Refining a nanobody against Endoribonuclease L-PSP

A glutamate projects from a helix of Endoribonuclease L-PSP from Leptospirillum, with arginines to one side of it and a leucine to the other. The starting nanobody covers this helix and reaches a second helix and nearby loops. Every structure and binding outcome described here is computed rather than measured.

Target sequence: MNSDHQGAGFPKPVGPYSIFREAEGWIFLSGQIGLDPSTGKIVEGGVEAETRRILSNMEGIFLQAGIGWENCLKMTIYLVDMQDFEKVNEVYGRTLREPFPARSTVGVSALPKGARIEMEAIARKPAP

Starting nanobody: EVQLVESGGGVVQPGGSLRLSCAASGFTFDEDTLYWYRQAAGIERELIAAIDEFGTPSYVDSVKGRFTISRDNSENTMYLQMNSLRAEDTGLYYCARRVYDPRSPSPGATFIWGQGTLVTVSS

Modelled complex:
Amino acid sequence: MNSDHQGAGFPKPVGPYSIFREAEGWIFLSGQIGLDPSTGKIVEGGVEAETRRILSNMEGIFLQAGIGWENCLKMTIYLVDMQDFEKVNEVYGRTLREPFPARSTVGVSALPKGARIEMEAIARKPAP
Amino acid sequence: EVQLVESGGGVVQPGGSLRLSCAASGFTFDEDTLYWYRQAAGIERELIAAIDEFGTPSYVDSVKGRFTISRDNSENTMYLQMNSLRAEDTGLYYCARRVYDPRSPSPGATFIWGQGTLVTVSS
Repeated sequence: MNSDHQGAGFPKPVGPYSIFREAEGWIFLSGQIGLDPSTGKIVEGGVEAETRRILSNMEGIFLQAGIGWENCLKMTIYLVDMQDFEKVNEVYGRTLREPFPARSTVGVSALPKGARIEMEAIARKPAP
Repeated sequence: EVQLVESGGGVVQPGGSLRLSCAASGFTFDEDTLYWYRQAAGIERELIAAIDEFGTPSYVDSVKGRFTISRDNSENTMYLQMNSLRAEDTGLYYCARRVYDPRSPSPGATFIWGQGTLVTVSS
């Protein structure tokens, strides 16, 4: 089972959770922080680099689930420092295409591994 | 002007190999994710592989283990090594890159596409 993650383009789970779960066409992604899939460490370069890493990891997860950004319906962004909102939004807008998911952005006191940002998503496959 | 040009397509037998190339002009590969799509007759284009700015590849299940995406930013070129080809791999293969133009009336990124290169796996 762990061997199936090799070459996946996103980090392995480091605890008791799934990278994503699918039921009846709904896909729920676990929260992603800016981990380099090969090292399991948060990338250097601050919130902008972490955001790029997260969005890349999420795209890899979507690809494994057989979907793309156009299938993402809801995005939730967690920030330790809300002053980073504009920087995050610039990276986000350079990455995503219309149609955009509905989005919430909220401040939190801390994130795992000292991350500055975490994102989670809900997506839906089109009907067969 | 920004352009992507695919090459390397051809006719191969099942189990054969091909290496596709995607060369860029008018820009340099840097902080972008690069994509390979394919389109079989009568089907919409499907994303099959991506490689991000960090060099991390991602694949759909149907090509995982058989195809390898890579990039050489110094040559402004992306590659798709296709091994163990099957009849269902037949199609037109496109490379793509995200582009963001702040002058565009549409928010968000769009894609630039190449013209496609044809791969035929004849049984």

Residues are numbered sequentially along each chain, without an antibody numbering scheme. Each round changes the reference, meaning the best nanobody so far, and its changes are carried forward only if predicted binding is stronger.

1. The nanobody changes Phe54 to Glu in CDR2, and Pro107 to Tyr and Gly108 to Phe in CDR3. Phe54 rests on target Arg52 and Arg53, Pro107 lies against target Phe100, and Gly108 grazes target Gly93, Leu96 and Phe100. Predicted binding is much weaker. The variant cannot be placed reliably on the target, so its contacts are unknown. One possibility is that bulky rings disrupt a loop shape that depends on proline and glycine.

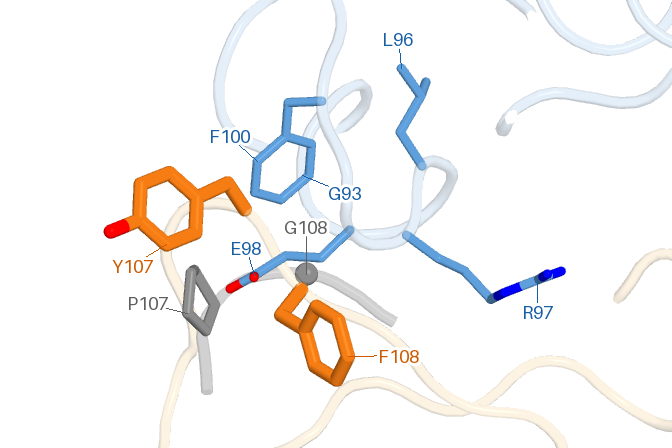
Pro107 to Tyr and Gly108 to Phe are overlaid on the reference pose, with old side chains gray, new ones orange and target residues, including Gly93, Leu96 and Phe100, blue. Dashes in these pictures mark polar contacts in a single prediction; the discussion ignores those that don't recur across predictions.

2. In CDR2, Phe54 changes to Leu and Thr56 to Ile. The phenylalanine lies on target Arg52 and Arg53, and the threonine on target Gly9. Predicted binding is stronger, and this becomes the reference. Leu54 meets target Asp36 and Arg53, while Ile56 keeps Gly9 and adds Pro37. Nanobody Glu53 moves its salt bridge from target Arg52 to Arg53 and hydrogen bonds to Ser56. The aliphatic pair may help by extending the interface onto the loop bearing Pro37.

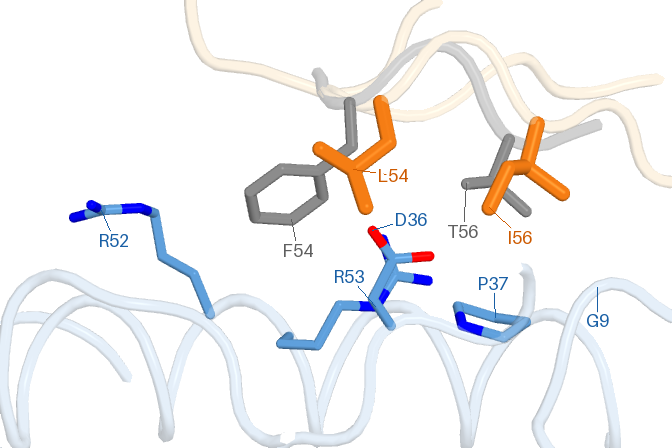
Phe54 to Leu and Thr56 to Ile are shown with target Gly9, Asp36, Pro37, Arg52 and Arg53.

3. Ala50, a CDR2 residue that only just reaches target Leu63, changes to Met. This single change makes predicted binding stronger and is kept. Met50 lies against target Glu59 and Leu63, so its long, flexible, nonpolar side chain probably fills space over the helix that alanine leaves empty.

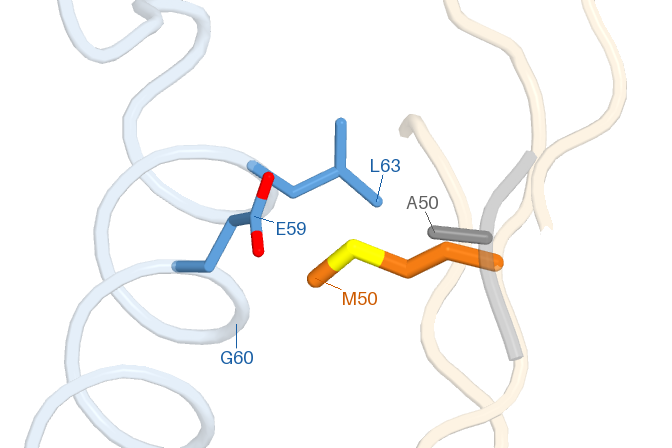
Ala50 to Met is shown with target Glu59, Gly60 and Leu63.

4. Thr33 changes to Tyr in CDR1, and Arg98 to Met in CDR3. Thr33 brushes target Ser56, while Arg98 forms a salt bridge with target Glu59 and leans on Thr95. The result is weaker predicted binding. Tyr33 hydrogen bonds to target Ser56 and the Arg52 backbone, and Met98 touches target Thr95 and Arg97. The salt bridge to Glu59 is gone, a loss that may outweigh these gains.

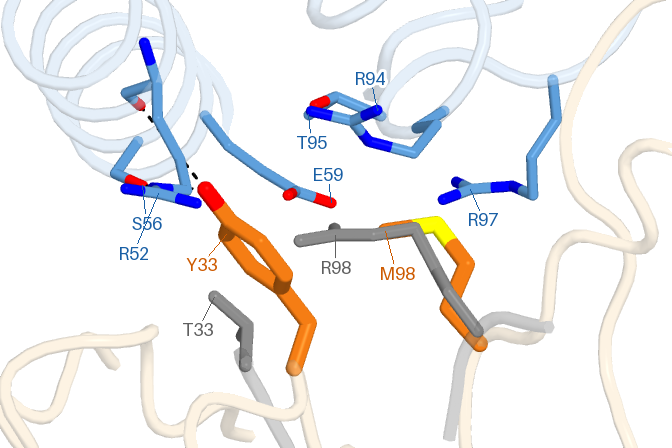
Thr33 to Tyr and Arg98 to Met appear with target Arg52, Ser56, Glu59, Thr95 and Arg97.

5. Tyr100 of CDR3, which rests against target Arg94, changes to Lys. Predicted binding is weaker. Lys100 hardly reaches Arg94, nanobody Pro107 leaves target Glu98 and Phe100, and nanobody Ala109 loses its backbone hydrogen bond to target Gly93. The tyrosine ring seems to steady this stretch of CDR3, and lysine also brings a like charge near the arginine.

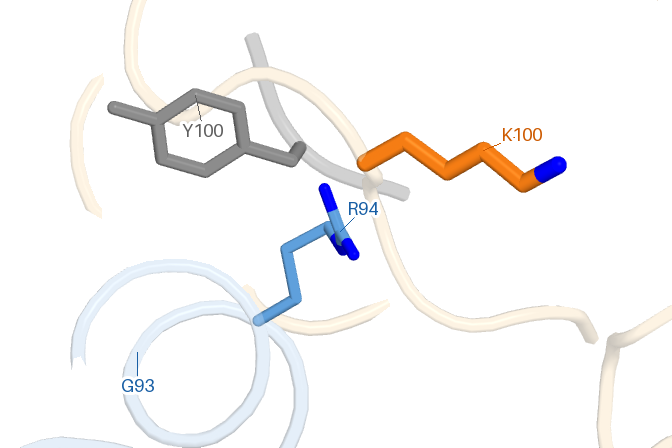
Tyr100 to Lys is shown with target Gly93 and Arg94.

6. This round changes Leu34 to Thr in CDR1, Ser58 to Ala in CDR2 and Phe111 to Leu in CDR3. Leu34 has no lasting target contact, Ser58 hydrogen bonds to the backbone of target Gly9, and Phe111 lies on target Arg97. Predicted binding is stronger, so all three enter the reference. Thr34 stays off the target, Ala58 skims target Gly7 to Gly9 and Leu63, and Leu111 still lies on Arg97. These contacts do not explain the gain.

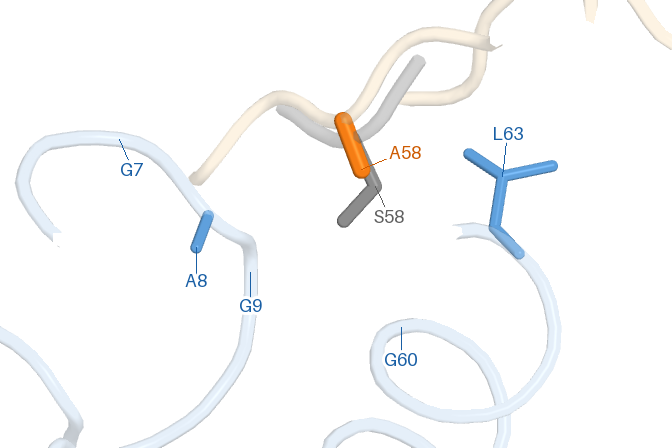
Ser58 to Ala appears with target Gly7, Ala8, Gly9, Gly60 and Leu63.

7. Asp52 changes to His in CDR2, alongside Tyr100 to Trp and Ala109 to Asp in CDR3. Asp52 forms a salt bridge with target Arg53, Tyr100 covers target Gly93 and Arg94, and Ala109 pairs its backbone with that of target Gly93 and Leu96. The combination gives much weaker predicted binding, and no dependable model of the complex emerges. Removing the acid beside Arg53 is a plausible cause, though either CDR3 change could contribute.

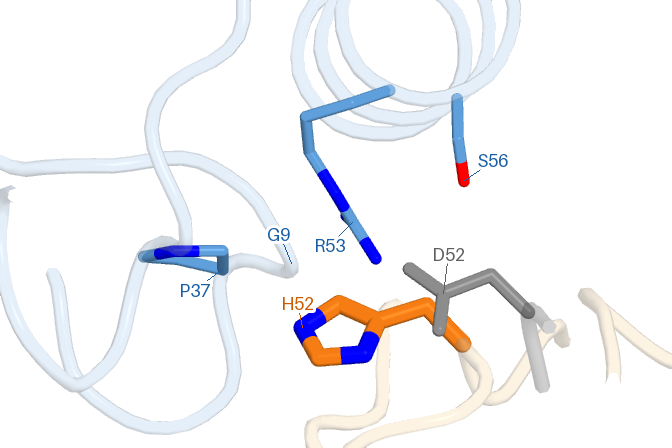
Asp52 to His is shown with target Gly9, Pro37, Arg53 and Ser56.

8. Phe29 changes to Ser in CDR1, and Thr110 to Glu in CDR3. Phe29 makes no consistent target contact, and Thr110 only grazes target Arg97. With predicted binding stronger, the variant becomes the reference. Neither new side chain adds a firm contact, but nanobody Asp52 settles against target Ser56, and nanobody Tyr59 gains a backbone hydrogen bond with target Gly7. Glu110 might attract Arg97 from a distance, although no salt bridge appears and the cause remains uncertain.

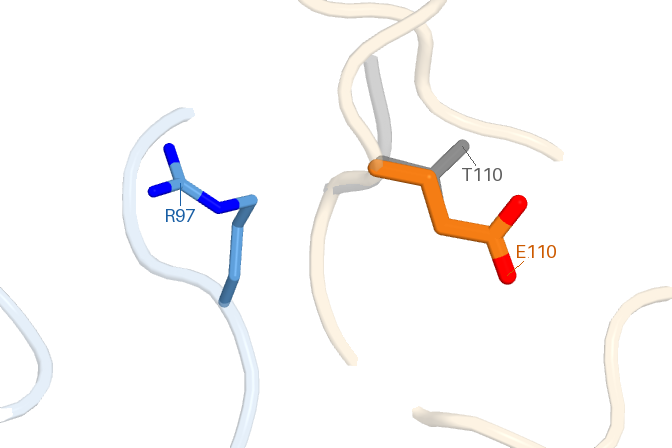
Thr110 to Glu is shown with target Arg97.

9. The changes are Tyr59 to Asp in CDR2 and Ser106 to Asp in CDR3. Tyr59 lies on target Gly7 and pairs with its backbone, while Ser106 hydrogen bonds to target Glu98. Predicted binding is weaker. Asp59 keeps only faint contact with target Gln6, Gly7 and Leu63, and Asp106 loses hold of the target. The lost hydrogen bonds may be responsible, and Glu98 would be expected to repel a nearby aspartate.

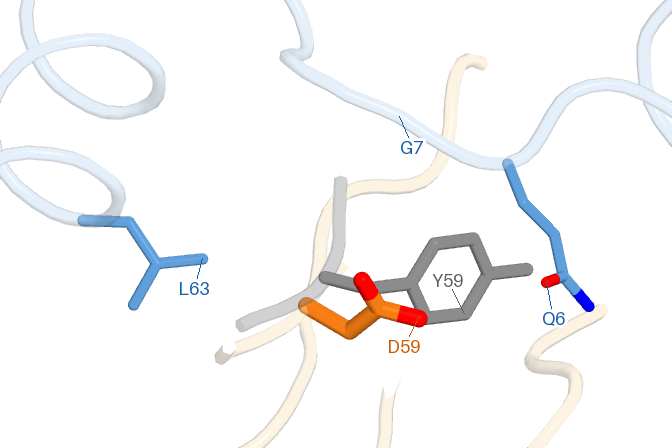
Tyr59 to Asp appears with target Gln6, Gly7 and Leu63.

10. Thr33 changes to Lys, Glu53 to Tyr and Ala109 to Ser, one in each CDR. Thr33 skims target Ser56 and Glu59. Glu53 leans on target Arg52, forms a salt bridge with Arg53 and hydrogen bonds to Ser56, and Ala109 pairs with the backbone of target Gly93 and Leu96. Predicted binding comes out weaker. Lys33 gains a salt bridge to Glu59 and Ser109 adds hydrogen bonds to the target backbone. Tyr53 bonds to the Arg53 backbone but cannot balance its charge, which may cost more than the additions return.

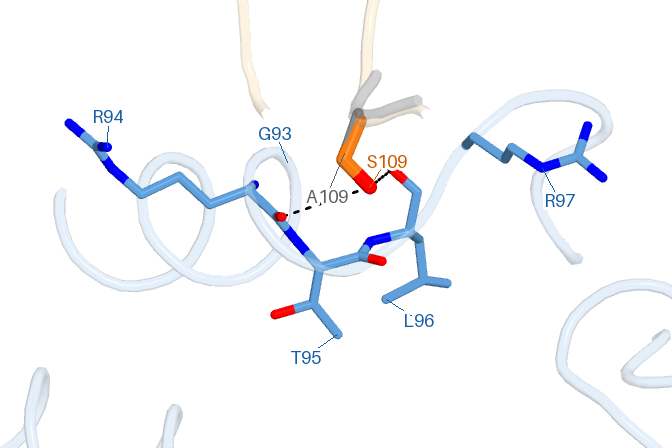
Ala109 to Ser is shown with the target stretch from Gly93 to Arg97.

11. Ile56 to Pro and Ala58 to Pro in CDR2 are combined with Ser106 to Phe in CDR3. Ile56 touches target Pro37, Ala58 sits lightly by target Gly7 to Gly9 and Leu63, and Ser106 bonds to target Glu98. Predicted binding is much weaker. The nanobody shifts on the target: Pro58 meets target Gly9, Phe10 and Gln64, Pro56 leaves Pro37, and Phe106 finds no stable partner. Nanobody Glu53 also loses target Arg52 and Ser56. Prolines restrict the backbone and may distort CDR2 here.

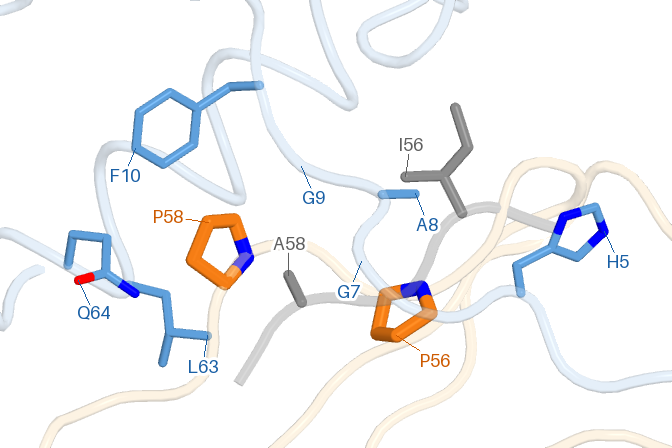
Ile56 to Pro and Ala58 to Pro appear with target His5, Ala8, Gly9, Phe10 and Gln64.

12. Leu54 changes to Asp, Ala58 to Ser and Arg98 to Lys. Leu54 lies on target Asp36 and Arg53, Ala58 grazes the target's N-terminal loop and Leu63, and Arg98 engages target Glu59 and Thr95. Much weaker predicted binding follows. Lys98 keeps the Glu59 salt bridge and Ser58 bonds to the backbone of target Ala8. Asp54 pairs with Arg53, while nanobody Glu53 loses its bonds to target Arg53 and Ser56. The new acid may simply displace a better-placed one, though the changes cannot be separated.

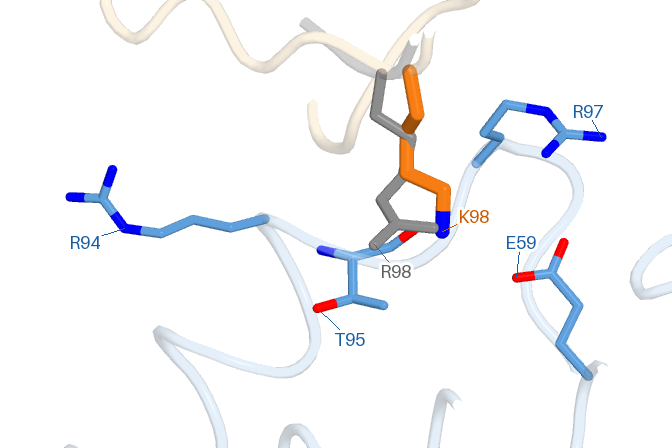
Arg98 to Lys is shown with target Glu59, Arg94, Thr95 and Arg97.

13. Within CDR2, Glu53 changes to Thr and Tyr59 to Leu. Glu53 contacts target Arg52, Arg53 and Ser56, and Tyr59 lies along target Gly7. Predicted binding is weaker. Leu59 retains the backbone bond to Gly7 without the packing, Thr53 makes no lasting contact, and nanobody Leu54 leaves target Asp36. Threonine, short and uncharged, is probably a poor substitute for an acid that reaches the arginines.

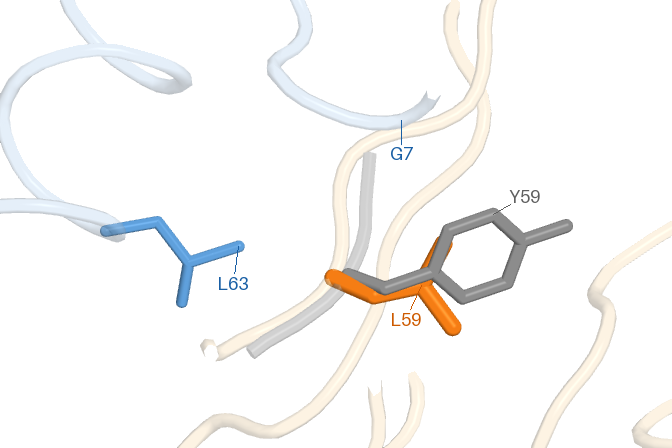
Tyr59 to Leu appears with target Gly7 and Leu63.

14. Asp52 changes to Arg and Ser106 to His. In the reference, Asp52 pairs with target Arg53 and touches Ser56, while Ser106 bonds to target Glu98. Predicted binding is much weaker, and the modelling yields no trustworthy arrangement of the two proteins. A long, positive side chain facing Arg53 would be expected to cause repulsion and crowding, although His106 may share the blame.

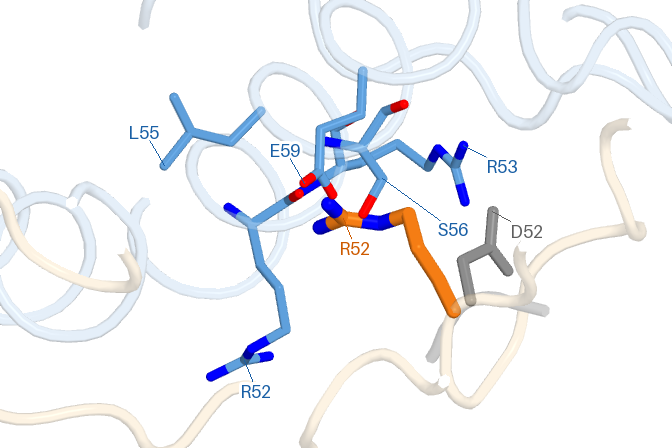
Asp52 to Arg is overlaid on the reference pose, with target Arg52, Arg53, Leu55, Ser56 and Glu59.

15. This round changes Thr33 to Leu, Ala58 to Tyr and Arg98 to Tyr. Thr33 brushes target Ser56 and Glu59, Ala58 skims the target's N-terminal loop and Leu63, and Arg98 holds target Glu59 and Thr95. Together they make predicted binding much weaker. Leu33 remains marginal, Tyr58 reaches target Gly9, Arg53, Gly60 and Leu63, and Tyr98 turns to target Arg97. Nanobody Tyr59 loses target Gly7, and nanobody Leu111 loses Arg97. The rings may displace their neighbours, compounding the loss of the Glu59 salt bridge.

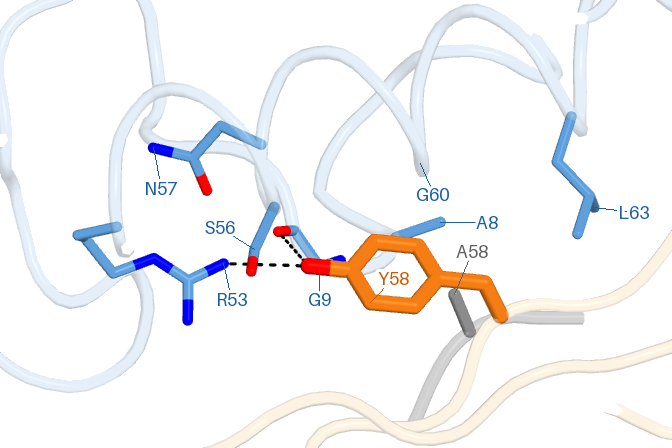
Ala58 to Tyr is shown with target Gly9, Arg53, Gly60 and Leu63.

16. Glu53 changes to Asp, and Tyr100 to Asp. Glu53 spans target Arg52, Arg53 and Ser56, and Tyr100 rests on target Arg94. Predicted binding is much weaker. Asp53 forms a salt bridge with Arg53 and Asp100 with Arg94, but the shorter acid at 53 misses Arg52 and Ser56. Nanobody Asp52 also leaves Ser56, and nanobody Leu111 leaves target Arg97. Matching charges apparently cannot make up for lost reach and packing.

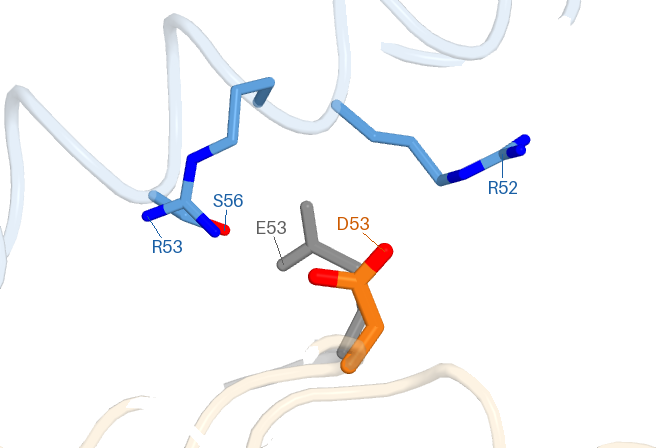
Glu53 to Asp appears with target Arg52, Arg53 and Ser56.

17. In CDR2, Asp52 changes to Asn and Ala58 to Phe. Asp52 pairs with target Arg53 and touches Ser56, while Ala58 lightly meets the target's N-terminal loop and Leu63. Predicted binding is weaker. Asn52 only grazes its former partners, and Phe58 lies against target Gly9, Phe10, Gly60 and Leu63. Nanobody Leu54 trades target Asp36 for Pro37, and nanobody Ile56 trades Pro37 for Gly9. The missing charge, rearrangement around the ring, or both may be responsible.

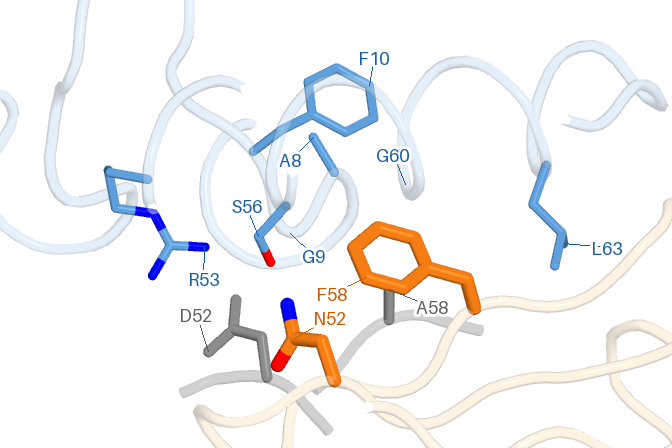
Asp52 to Asn and Ala58 to Phe are shown with target Gly9, Phe10, Arg53, Ser56, Gly60 and Leu63.

The best design is the reference from round 8. It carries Phe29 to Ser, Leu34 to Thr, Ala50 to Met, Phe54 to Leu, Thr56 to Ile, Ser58 to Ala, Thr110 to Glu and Phe111 to Leu. Its predicted binding is much stronger than that of the starting nanobody, and its interface is modelled with confidence.

Final nanobody: EVQLVESGGGVVQPGGSLRLSCAASGFTSDEDTTYWYRQAAGIERELIAMIDELGIPAYVDSVKGRFTISRDNSENTMYLQMNSLRAEDTGLYYCARRVYDPRSPSPGAELIWGQGTLVTVSS

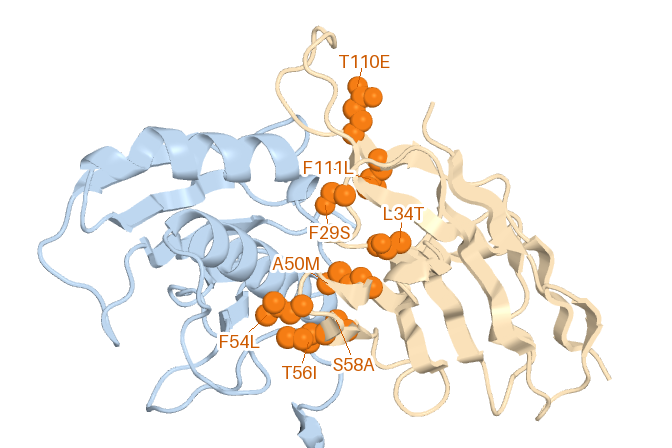
The whole final complex is shown with the target pale blue, the nanobody pale orange and side chains that differ from the start as orange spheres.

The predictions favor a binder that complements the charges along the target's helix. Target Glu59 takes a salt bridge from nanobody Arg98 and a hydrogen bond from nanobody Tyr35. Target Arg53 and Ser56 are met by acids at nanobody positions 52 and 53, with glutamate's reach apparently useful at 53. Nonpolar side chains suit the surroundings: nanobody Met50, whose benefit is seen in isolation, joins Leu47 and Val60 over target Leu63, while nanobody Leu54 and Ile56 cover target Asp36 and Pro37.

In CDR3, the predictions favor keeping Tyr100 against target Arg94, Ser106 and Pro107 by target Glu98 and Phe100, and Leu111 on target Arg97. Backbone hydrogen bonds complete the modelled interface, from nanobody Ala109 to target Gly93 and Leu96, and from nanobody Tyr59 to target Gly7.

The predictions disfavor removing the nanobody's acids at 52 and 53, replacing Arg98 or Tyr100, adding an acid at 54, putting prolines at 56 and 58, and placing bulky rings at 58 or 106 to 108. Most of these warnings come from combined changes, so individual blame is uncertain. Repeatedly, though, variants that gain new contacts while losing established ones show weaker predicted binding.